The target is a thioesterase domain-containing protein from Alphaproteobacteria.

Target sequence: MSAPRTAIGQAMELPPYAEWLGCSIDWVDDTPQLVMPFGEHVMGWPGLLQGGAIAGLLEVAGIAALTHRLAGEGTARIKPVTITTNYLRTGRDRHPTRAVGVILRLGQRTANVEAVAWQEDRDQPIATARLNYRILRG

Starting nanobody, numbered sequentially along its chain: QVQLQESGGGLVQPGGSLRLSCIASGRTSTLDVMGWFRQVPGKERTFVSGIILEDDYTYYVNSVKGRFTISRDRAKNTVYLQMNSLKPEDTAVYYCAANDLSRGIDYWGQGTQVTVSS

In silico complex, binder last:
């Protein structure tokens, strides 16, 4: 069992339920992109992604982005504070779901991240989230 | 909240047809999907067909593909299930259902009996 790693091989600390969602990381331009396969574990209405799984994926994407950005900055723990999710389109059967976090603001003790999830086309996202994190340094 | 009312069930011979209707009322604008499930006594409800309200994409369990057609009338907030070439194994209570995926809330009708027998 291998832990997810940054592009330079550093271990990436993700919440335990990233494994539960079945997430893997696809590295695109030194950016961790989460990939969640479709399956019964993330399905709500038959053939459709459960809203809670989408929200969880978006939060994992935010944590992945921050963990990657903070790599090499000493010991920091990332604590979620708020998440606001906007559901835009249904997530459908037969497609993996991808998500990425984009850091809007990174301070000493807080971070603001926007996460985006999509299936076939990133310009047609299924959901977005605004995430606020507390960073506990040291 | 959303209320769903089915109609159109009944007794029909094998090979026959029925059309089920489901009228939705209340706060229907937040719904993402509507569809039909069925339940045989002593068994769990099983999926039959769904329609995604954003683009009218329809989908079906394999056992009814080619025989059943789901559709809707947006003006009447009504979803239909046209059931053709009915078989005895289609006998069940048919439930209209709807889902607000962001809130994880399912809505159910009271059910309508469909009986296919000689």
């Amino acid at each position: 069992m291998s832990a997810p790693r940054t592009a330079i091989g550093q271990a990436m600390e993700l919440p335990p339920y990233a494994e539960w969602l079945g997430c893997s990381i696809d590295w695109v331009d030194d950016t961790p992109q989460l990939v969640m396969p479709f399956g019964e574990h993330v399905m709500g209405w038959p053939g459709l992604l459960q809203g809670g799984a989408i929200a969880g994926l978006l939060e994992v994407a935010g944590i992945a982005a921050l963990t990657h950005r903070l790599a090499g900055e000493g010991t920091a723990r990332i604590k979620p504070v708020t998440i606001t999710t906007n559901y835009l389109r249904t997530g459908r059967d037969r497609h993996p779901t991808r998500a990425v976090g984009v850091i809007l603001r990174l301070g000493q003790r807080t971070a603001n991240v926007e996460a985006v999830a999509w299936q076939e086309d990133r310009d047609q996202p299924i959901a977005t989230a605004r995430l606020n994190y507390r960073i506990l340094r040291g | 909240q959303v209320q769903l009312q089915e109609s159109g069930g009944g007794l029909v011979q094998p090979g026959g047809s029925l059309r089920l209707s489901c009228i939705a009322s209340g706060r229907t604008s937040t719904l993402d999907v509507m569809g039909w499930f069925r339940q045989v006594p002593g068994k769990e409800r099983t999926f039959v067909s769904g329609i995604i309200l954003e683009d009218d994409y329809t989908y079906y369990v394999n056992s009814v593909k080619g025989r059943f057609t789901i559709s809707r009338d947006r003006a009447k907030n009504t979803v239909y299930l046209q059931m053709n070439s009915l078989k005895p194994e289609d006998t069940a209570v048919y439930y209209c259902a709807a889902n607000d995926l962001s809130r994880g809330i399912d809505y159910w009708g009271q059910g309508t009996q469909v009986t296919v027998s000689s």

Every structure and binding outcome here is predicted by computation rather than measured.

The first mutant carries S102A, replacing a serine in the nanobody's CDR3 that rests against the target's Y87. Compared with the starting design, predicted binding is stronger. Alanine keeps the Y87 contact, so the aromatic ring may simply prefer a methyl group to a hydroxyl. This mutant becomes the reference, the design on which further replacements are made and judged.

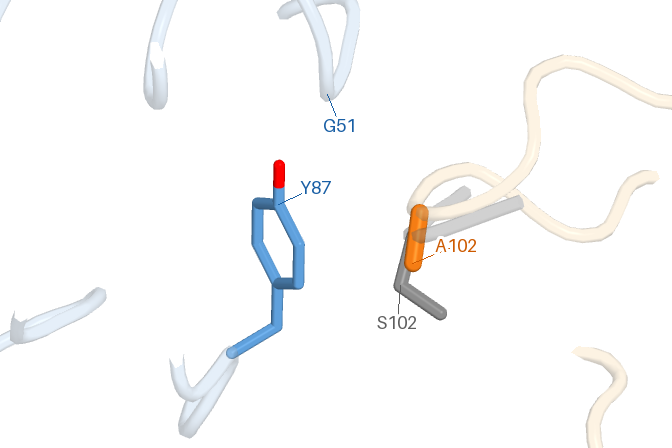
S102A beside target G51 and Y87, with the old side chain gray, the new one orange and target residues blue. The close-ups each come from a single predicted structure, whose polar contacts are dashed; the text goes by what most predictions agree on, which may be fewer bonds.

G35V replaces a CDR1 glycine that only grazes target W45. With this replacement, the modelled complex weakens sharply. No reliable binding pose emerges, perhaps because a branched side chain crowds the tryptophan. G35 stays.

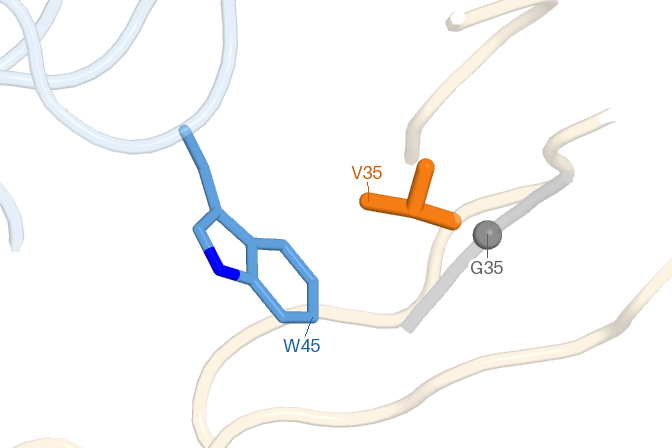
G35V beside target W45.

E54T changes a CDR2 glutamate that contacts target R89 and T90, hydrogen-bonds to the T90 backbone and forms a salt bridge with R92. If it goes ahead, the reference is expected to remain the better binder. Threonine makes no lasting contact, although the nanobody's Y57 now meets R92. It probably lacks the reach and charge this site favors.

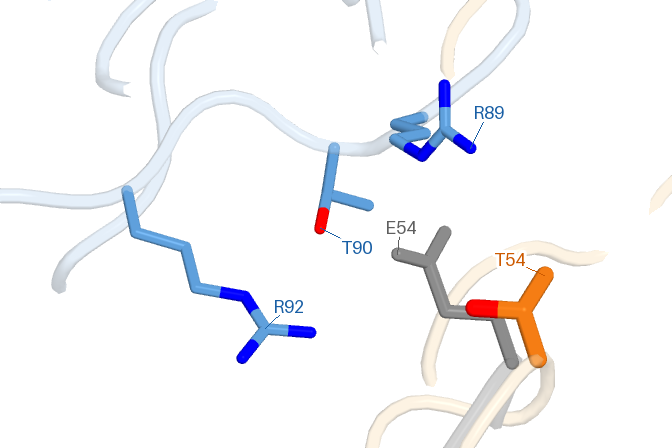
E54T with target R89, T90 and R92.

D32N swaps a CDR1 aspartate, in faint contact with target T90, for its neutral amide. According to the model, it probably enhances recognition. N32 hydrogen-bonds to T90, which may explain the gain. Elsewhere, nanobody E54 and D106 gain hydrogen bonds to target T90 and W45 respectively, while nanobody F37 leaves target P46 and Y59 loses its bond to W45. D32N joins S102A in the reference.

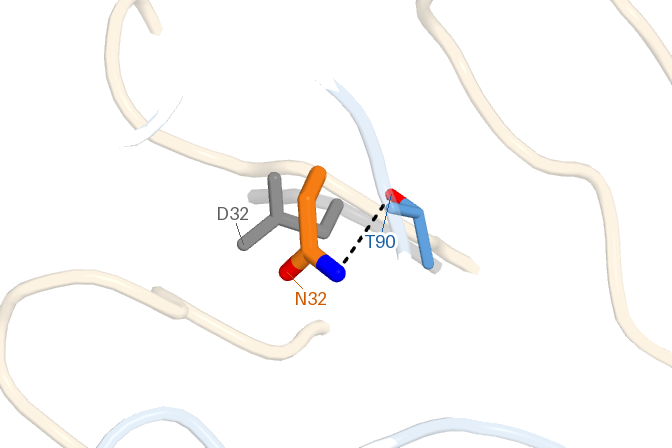
D32N beside target T90.

L101Q replaces a CDR3 leucine lying against target G51 and Y87. Set against the reference, predicted binding is about equal. Glutamine touches the same residues, suggesting that this spot does not require a purely hydrophobic side chain. The reference keeps leucine.

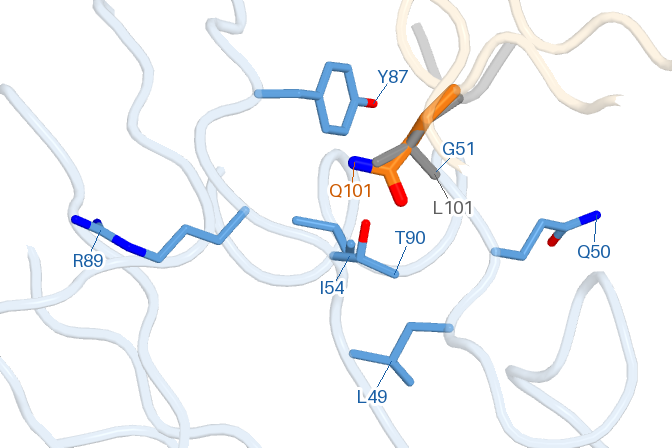
L101Q among target residues including G51, I54 and Y87.

The next mutant combines Y59N, N99S and L101P. In CDR2, Y59 hydrogen-bonds to the backbone of target P46 and touches L48; in CDR3, N99 meets target W45, and L101 meets G51 and Y87. Together, the replacements greatly weaken the predicted complex and are dropped. The P46, W45 and Y87 contacts survive, but N59 misses L48 and P101 misses G51. Smaller side chains or proline's rigidity could be responsible, though no single replacement can be blamed.

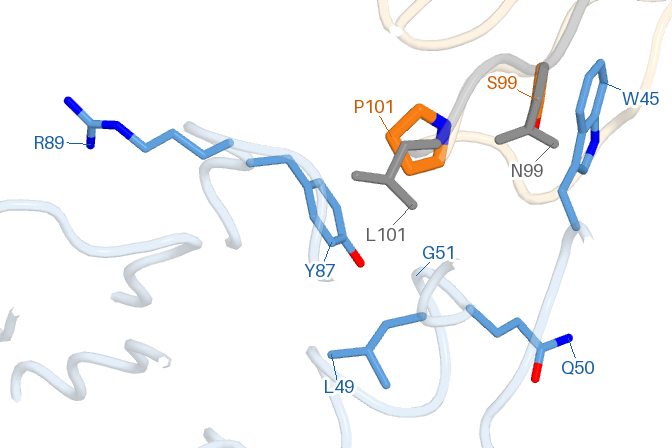
L101P and N99S with target residues including W45, G51 and Y87.

I52N alters a CDR2 isoleucine that sits against target T90 and R92. With this change made, the reference is predicted to be by far the better binder. The mutant finds no dependable pose, plausibly because a polar amide cannot supply isoleucine's nonpolar packing. I52 stays.

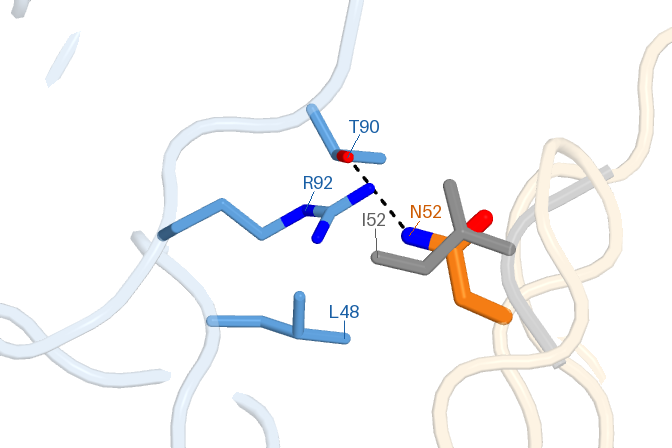
I52N with target L48, T90 and R92.

G35Q returns to the CDR1 glycine at the edge of target W45. The model suggests that it severely impairs recognition, so it is discarded. As with valine, the nanobody cannot be placed with confidence, consistent with there being little room here.

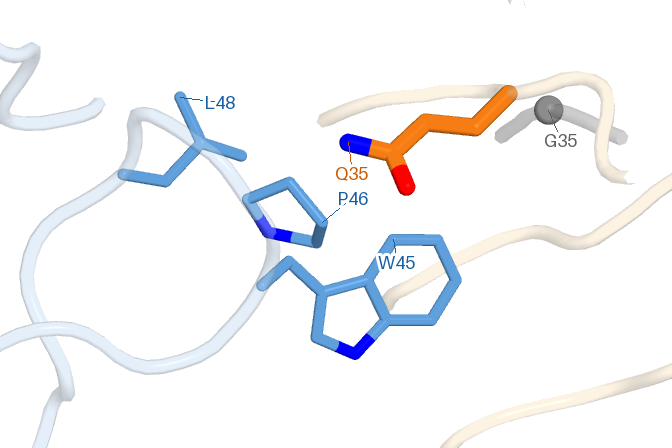
G35Q with target W45, P46 and L48.

N99V replaces the CDR3 asparagine that leans on target W45. Relative to the reference, computed binding is much weaker. Valine still touches W45, but nanobody L101 shifts from target Y87 to T90, and the hydrogen bonds from nanobody N32 and D106 disappear. Branching close to the backbone may distort the loop. The reference is unchanged.

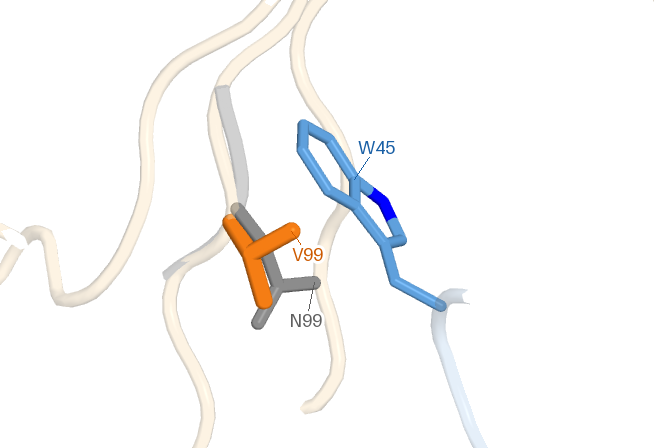
N99V beside target W45.

G35S puts a small polar side chain where the CDR1 glycine skims target W45. As a result, the modelled complex weakens greatly, and glycine is retained. Both S35 and nanobody D106 now press against W45, so the contacts alone do not explain the loss.

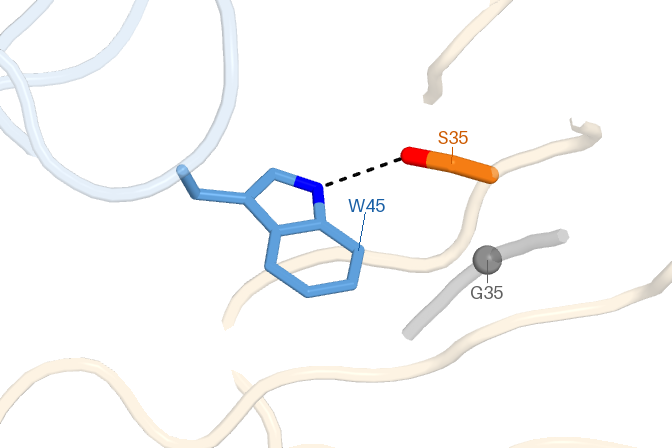
G35S beside target W45.

E54T comes up again, now with N32 present. Here the glutamate touches target R89, hydrogen-bonds to the backbone and side chain of T90, and pairs with R92. If threonine takes over, the reference is again expected to bind better. T54 holds none of these contacts, supporting the idea that length and negative charge matter. E54 stays.

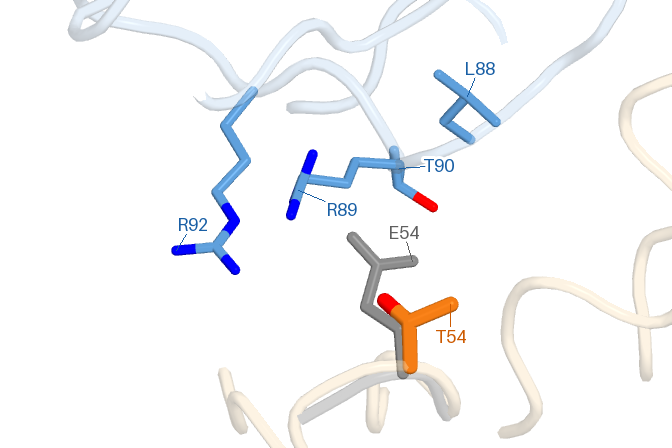
E54T with target L88, R89, T90 and R92.

Y59H changes the CDR2 tyrosine that bonds to the target's P46 backbone and rests on L48. By the model's account, it probably impairs recognition. Histidine only brushes target P46, G47, L48 and D93, and nanobody N32 loses its bond to T90. The smaller ring seems a poor substitute for tyrosine's reach, and it is not kept.

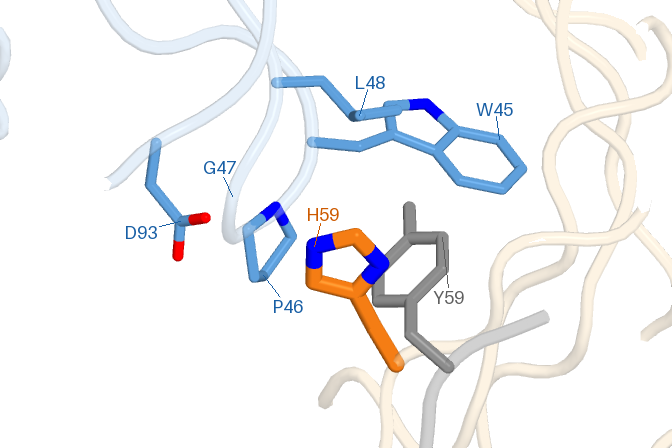
Y59H with target W45, P46, G47, L48 and D93.

V33I enlarges a CDR1 valine nestled against target W45 and L48. Next to the reference, predicted binding is weaker. Isoleucine keeps both neighbors, but nanobody N32 and Y59 lose their hydrogen bonds to target T90 and P46. The extra carbon may nudge the surfaces out of register, and valine stays.

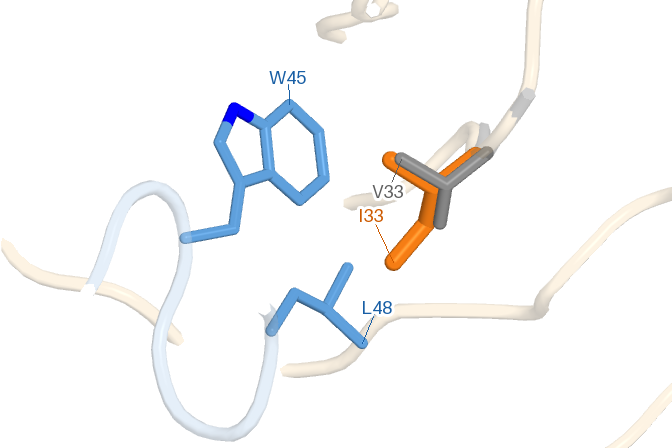
V33I with target W45 and L48.

N32E, A97I and D106I arrive together. In CDR1, N32 hydrogen-bonds to target T90; in CDR3, A97 touches target W45 and D106 hydrogen-bonds to it. Owing to this combination, the computed complex weakens drastically. No convincing pose remains. Crowding around W45 and lost hydrogen bonds are both plausible causes, but they cannot be separated. None of the replacements is kept.

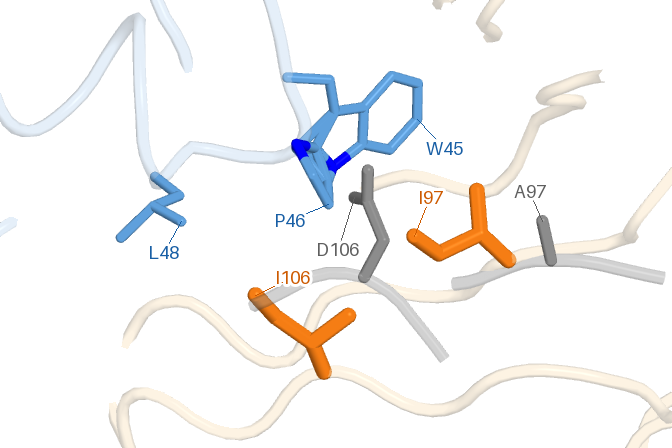
A97I and D106I with target W45, P46 and L48.

Another mutant combines S29F, N99E and L101W. S29 in CDR1 has no persistent target contact, while N99 meets target W45 and L101 meets G51 and Y87. If these go in, the reference is predicted to stay the better binder. F29 remains unengaged, E99 still touches W45, and W101 spreads across target I54, Y87, R89 and T90. Nanobody N32 loses its bond to T90, a cost the broader packing may not repay. The set is dropped.

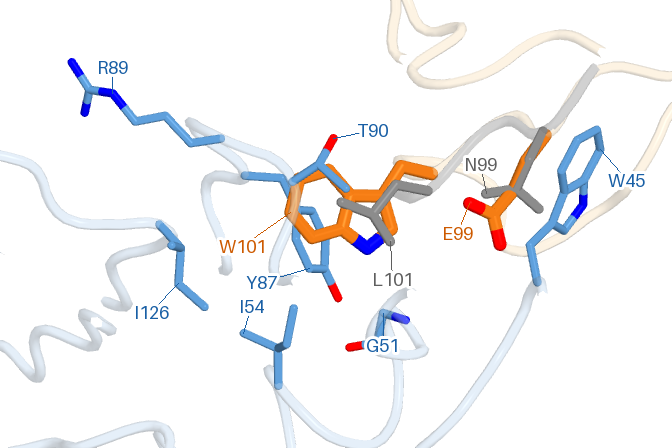
L101W and N99E with target residues including W45, I54, Y87, R89 and T90.

T30G, N99Y and L101Q come next. T30 in CDR1 has no persistent target contact, and N99 and L101 again start against target W45 and against G51 and Y87, respectively. Per the model, the combination probably enhances recognition, and all three enter the reference.

G30 stays unengaged, but Y99 lies against target G44, W45 and L48 and hydrogen-bonds to the L49 backbone. Q101 bonds to the backbones of target L49 and G91, touches L49 and I54, and pairs its own backbone with that of G51. Nanobody F37 regains target P46 and Y59 regains its bond to W45, while D106 loses its own. Since L101Q alone changed little, tyrosine may help seat the loop so that glutamine can reach the target's backbone, though the individual contributions are not isolated.

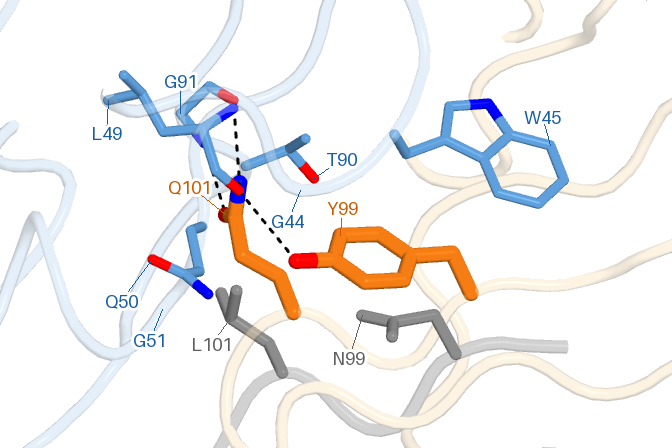
L101Q and N99Y with target residues including G44, W45, L49, G51 and G91.

G35S is repeated on this new reference, where the glycine still only grazes target W45. Mutant versus reference, predicted binding is about the same. Serine touches and hydrogen-bonds to W45, and nanobody D106 and W108 also meet that ring, but nanobody Y59 and Y99 lose their bonds to target W45 and L49. Gains and losses appear to cancel, and serine's cost seems to depend on its surroundings. Glycine stays.

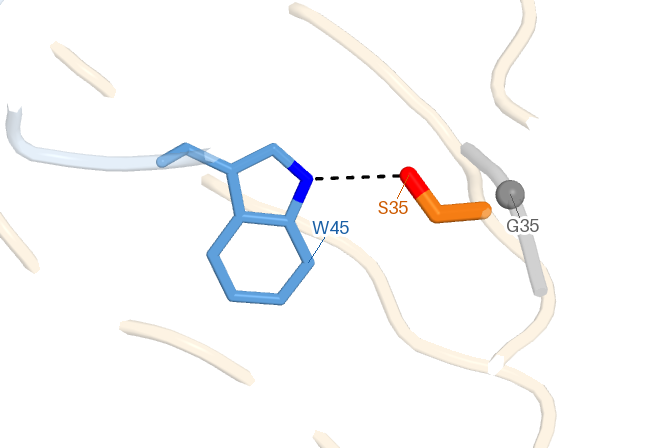
G35S next to target W45.

Y59D, Q101A and D106N change three nanobody residues. Y59 hydrogen-bonds to target W45 and P46, Q101 engages target L49, G51, I54 and G91, and D106 lightly brushes G44 and W45. With these replacements, the modelled complex weakens greatly, and they are rejected. D59 has no stable contact, A101 keeps only the backbone bond to G51, and N106 just skims W45. Nanobody I52 and Y99 slip off target L48 and E54 loses its packing against T90, although nanobody F47 gains W45. Losing the tyrosine and glutamine side chains is a likely cause, but their shares are unknown.

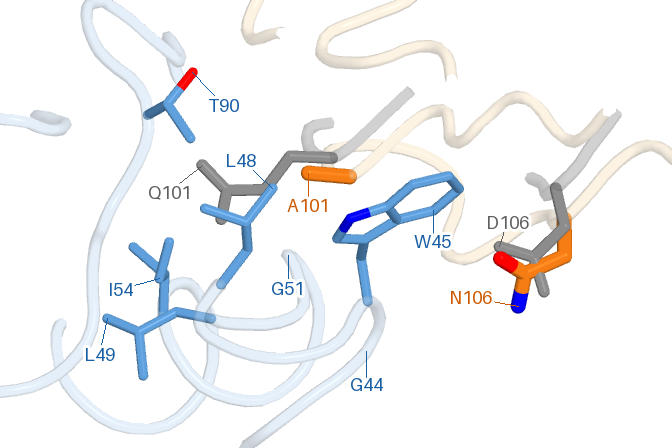
Q101A and D106N with target residues including W45, L49, G51 and I54.

The best design overall carries T30G, D32N, N99Y, L101Q and S102A. It is predicted to bind far better than the starting nanobody, with a confidently modelled interface.

Final sequence: QVQLQESGGGLVQPGGSLRLSCIASGRTSGLNVMGWFRQVPGKERTFVSGIILEDDYTYYVNSVKGRFTISRDRAKNTVYLQMNSLKPEDTAVYYCAAYDQARGIDYWGQGTQVTVSS

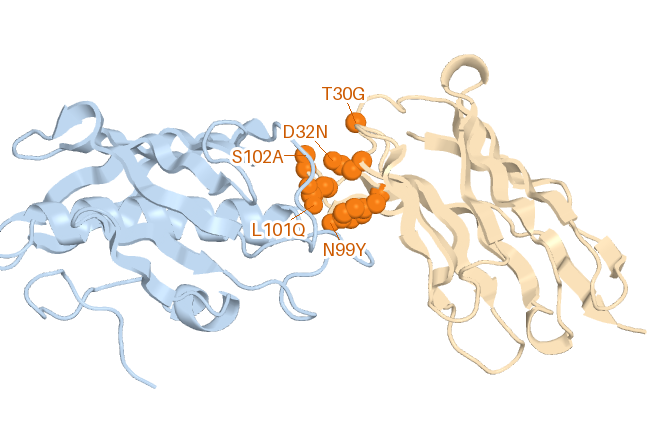
The final complex, with the target pale blue, the nanobody pale orange and side chains that differ from the start as orange spheres.

The predictions favor a binder that fits closely around the target's W45, P46 and L48. On the nanobody, that means compact V33 and A97, glycine at 35, framework aromatics F37 and F47, and tyrosines at 59 and 99 that can reach the target's backbone. Around target T90 and R92, they favor nonpolar I52, a neutral amide at 32, and acidic E54, which shares R92 with nanobody D55. In CDR3, they favor glutamine at 101 alongside Y99, and a small alanine at 102 against target Y87.

The same predictions argue against extra bulk at nanobody positions 33 and 35, where even serine is at best tolerated. They also disfavor asparagine at 52, threonine at 54, shorter side chains at 59 and valine at 99. Added contact does not guarantee a predicted gain, so each replacement is best judged by what it does to the whole interface.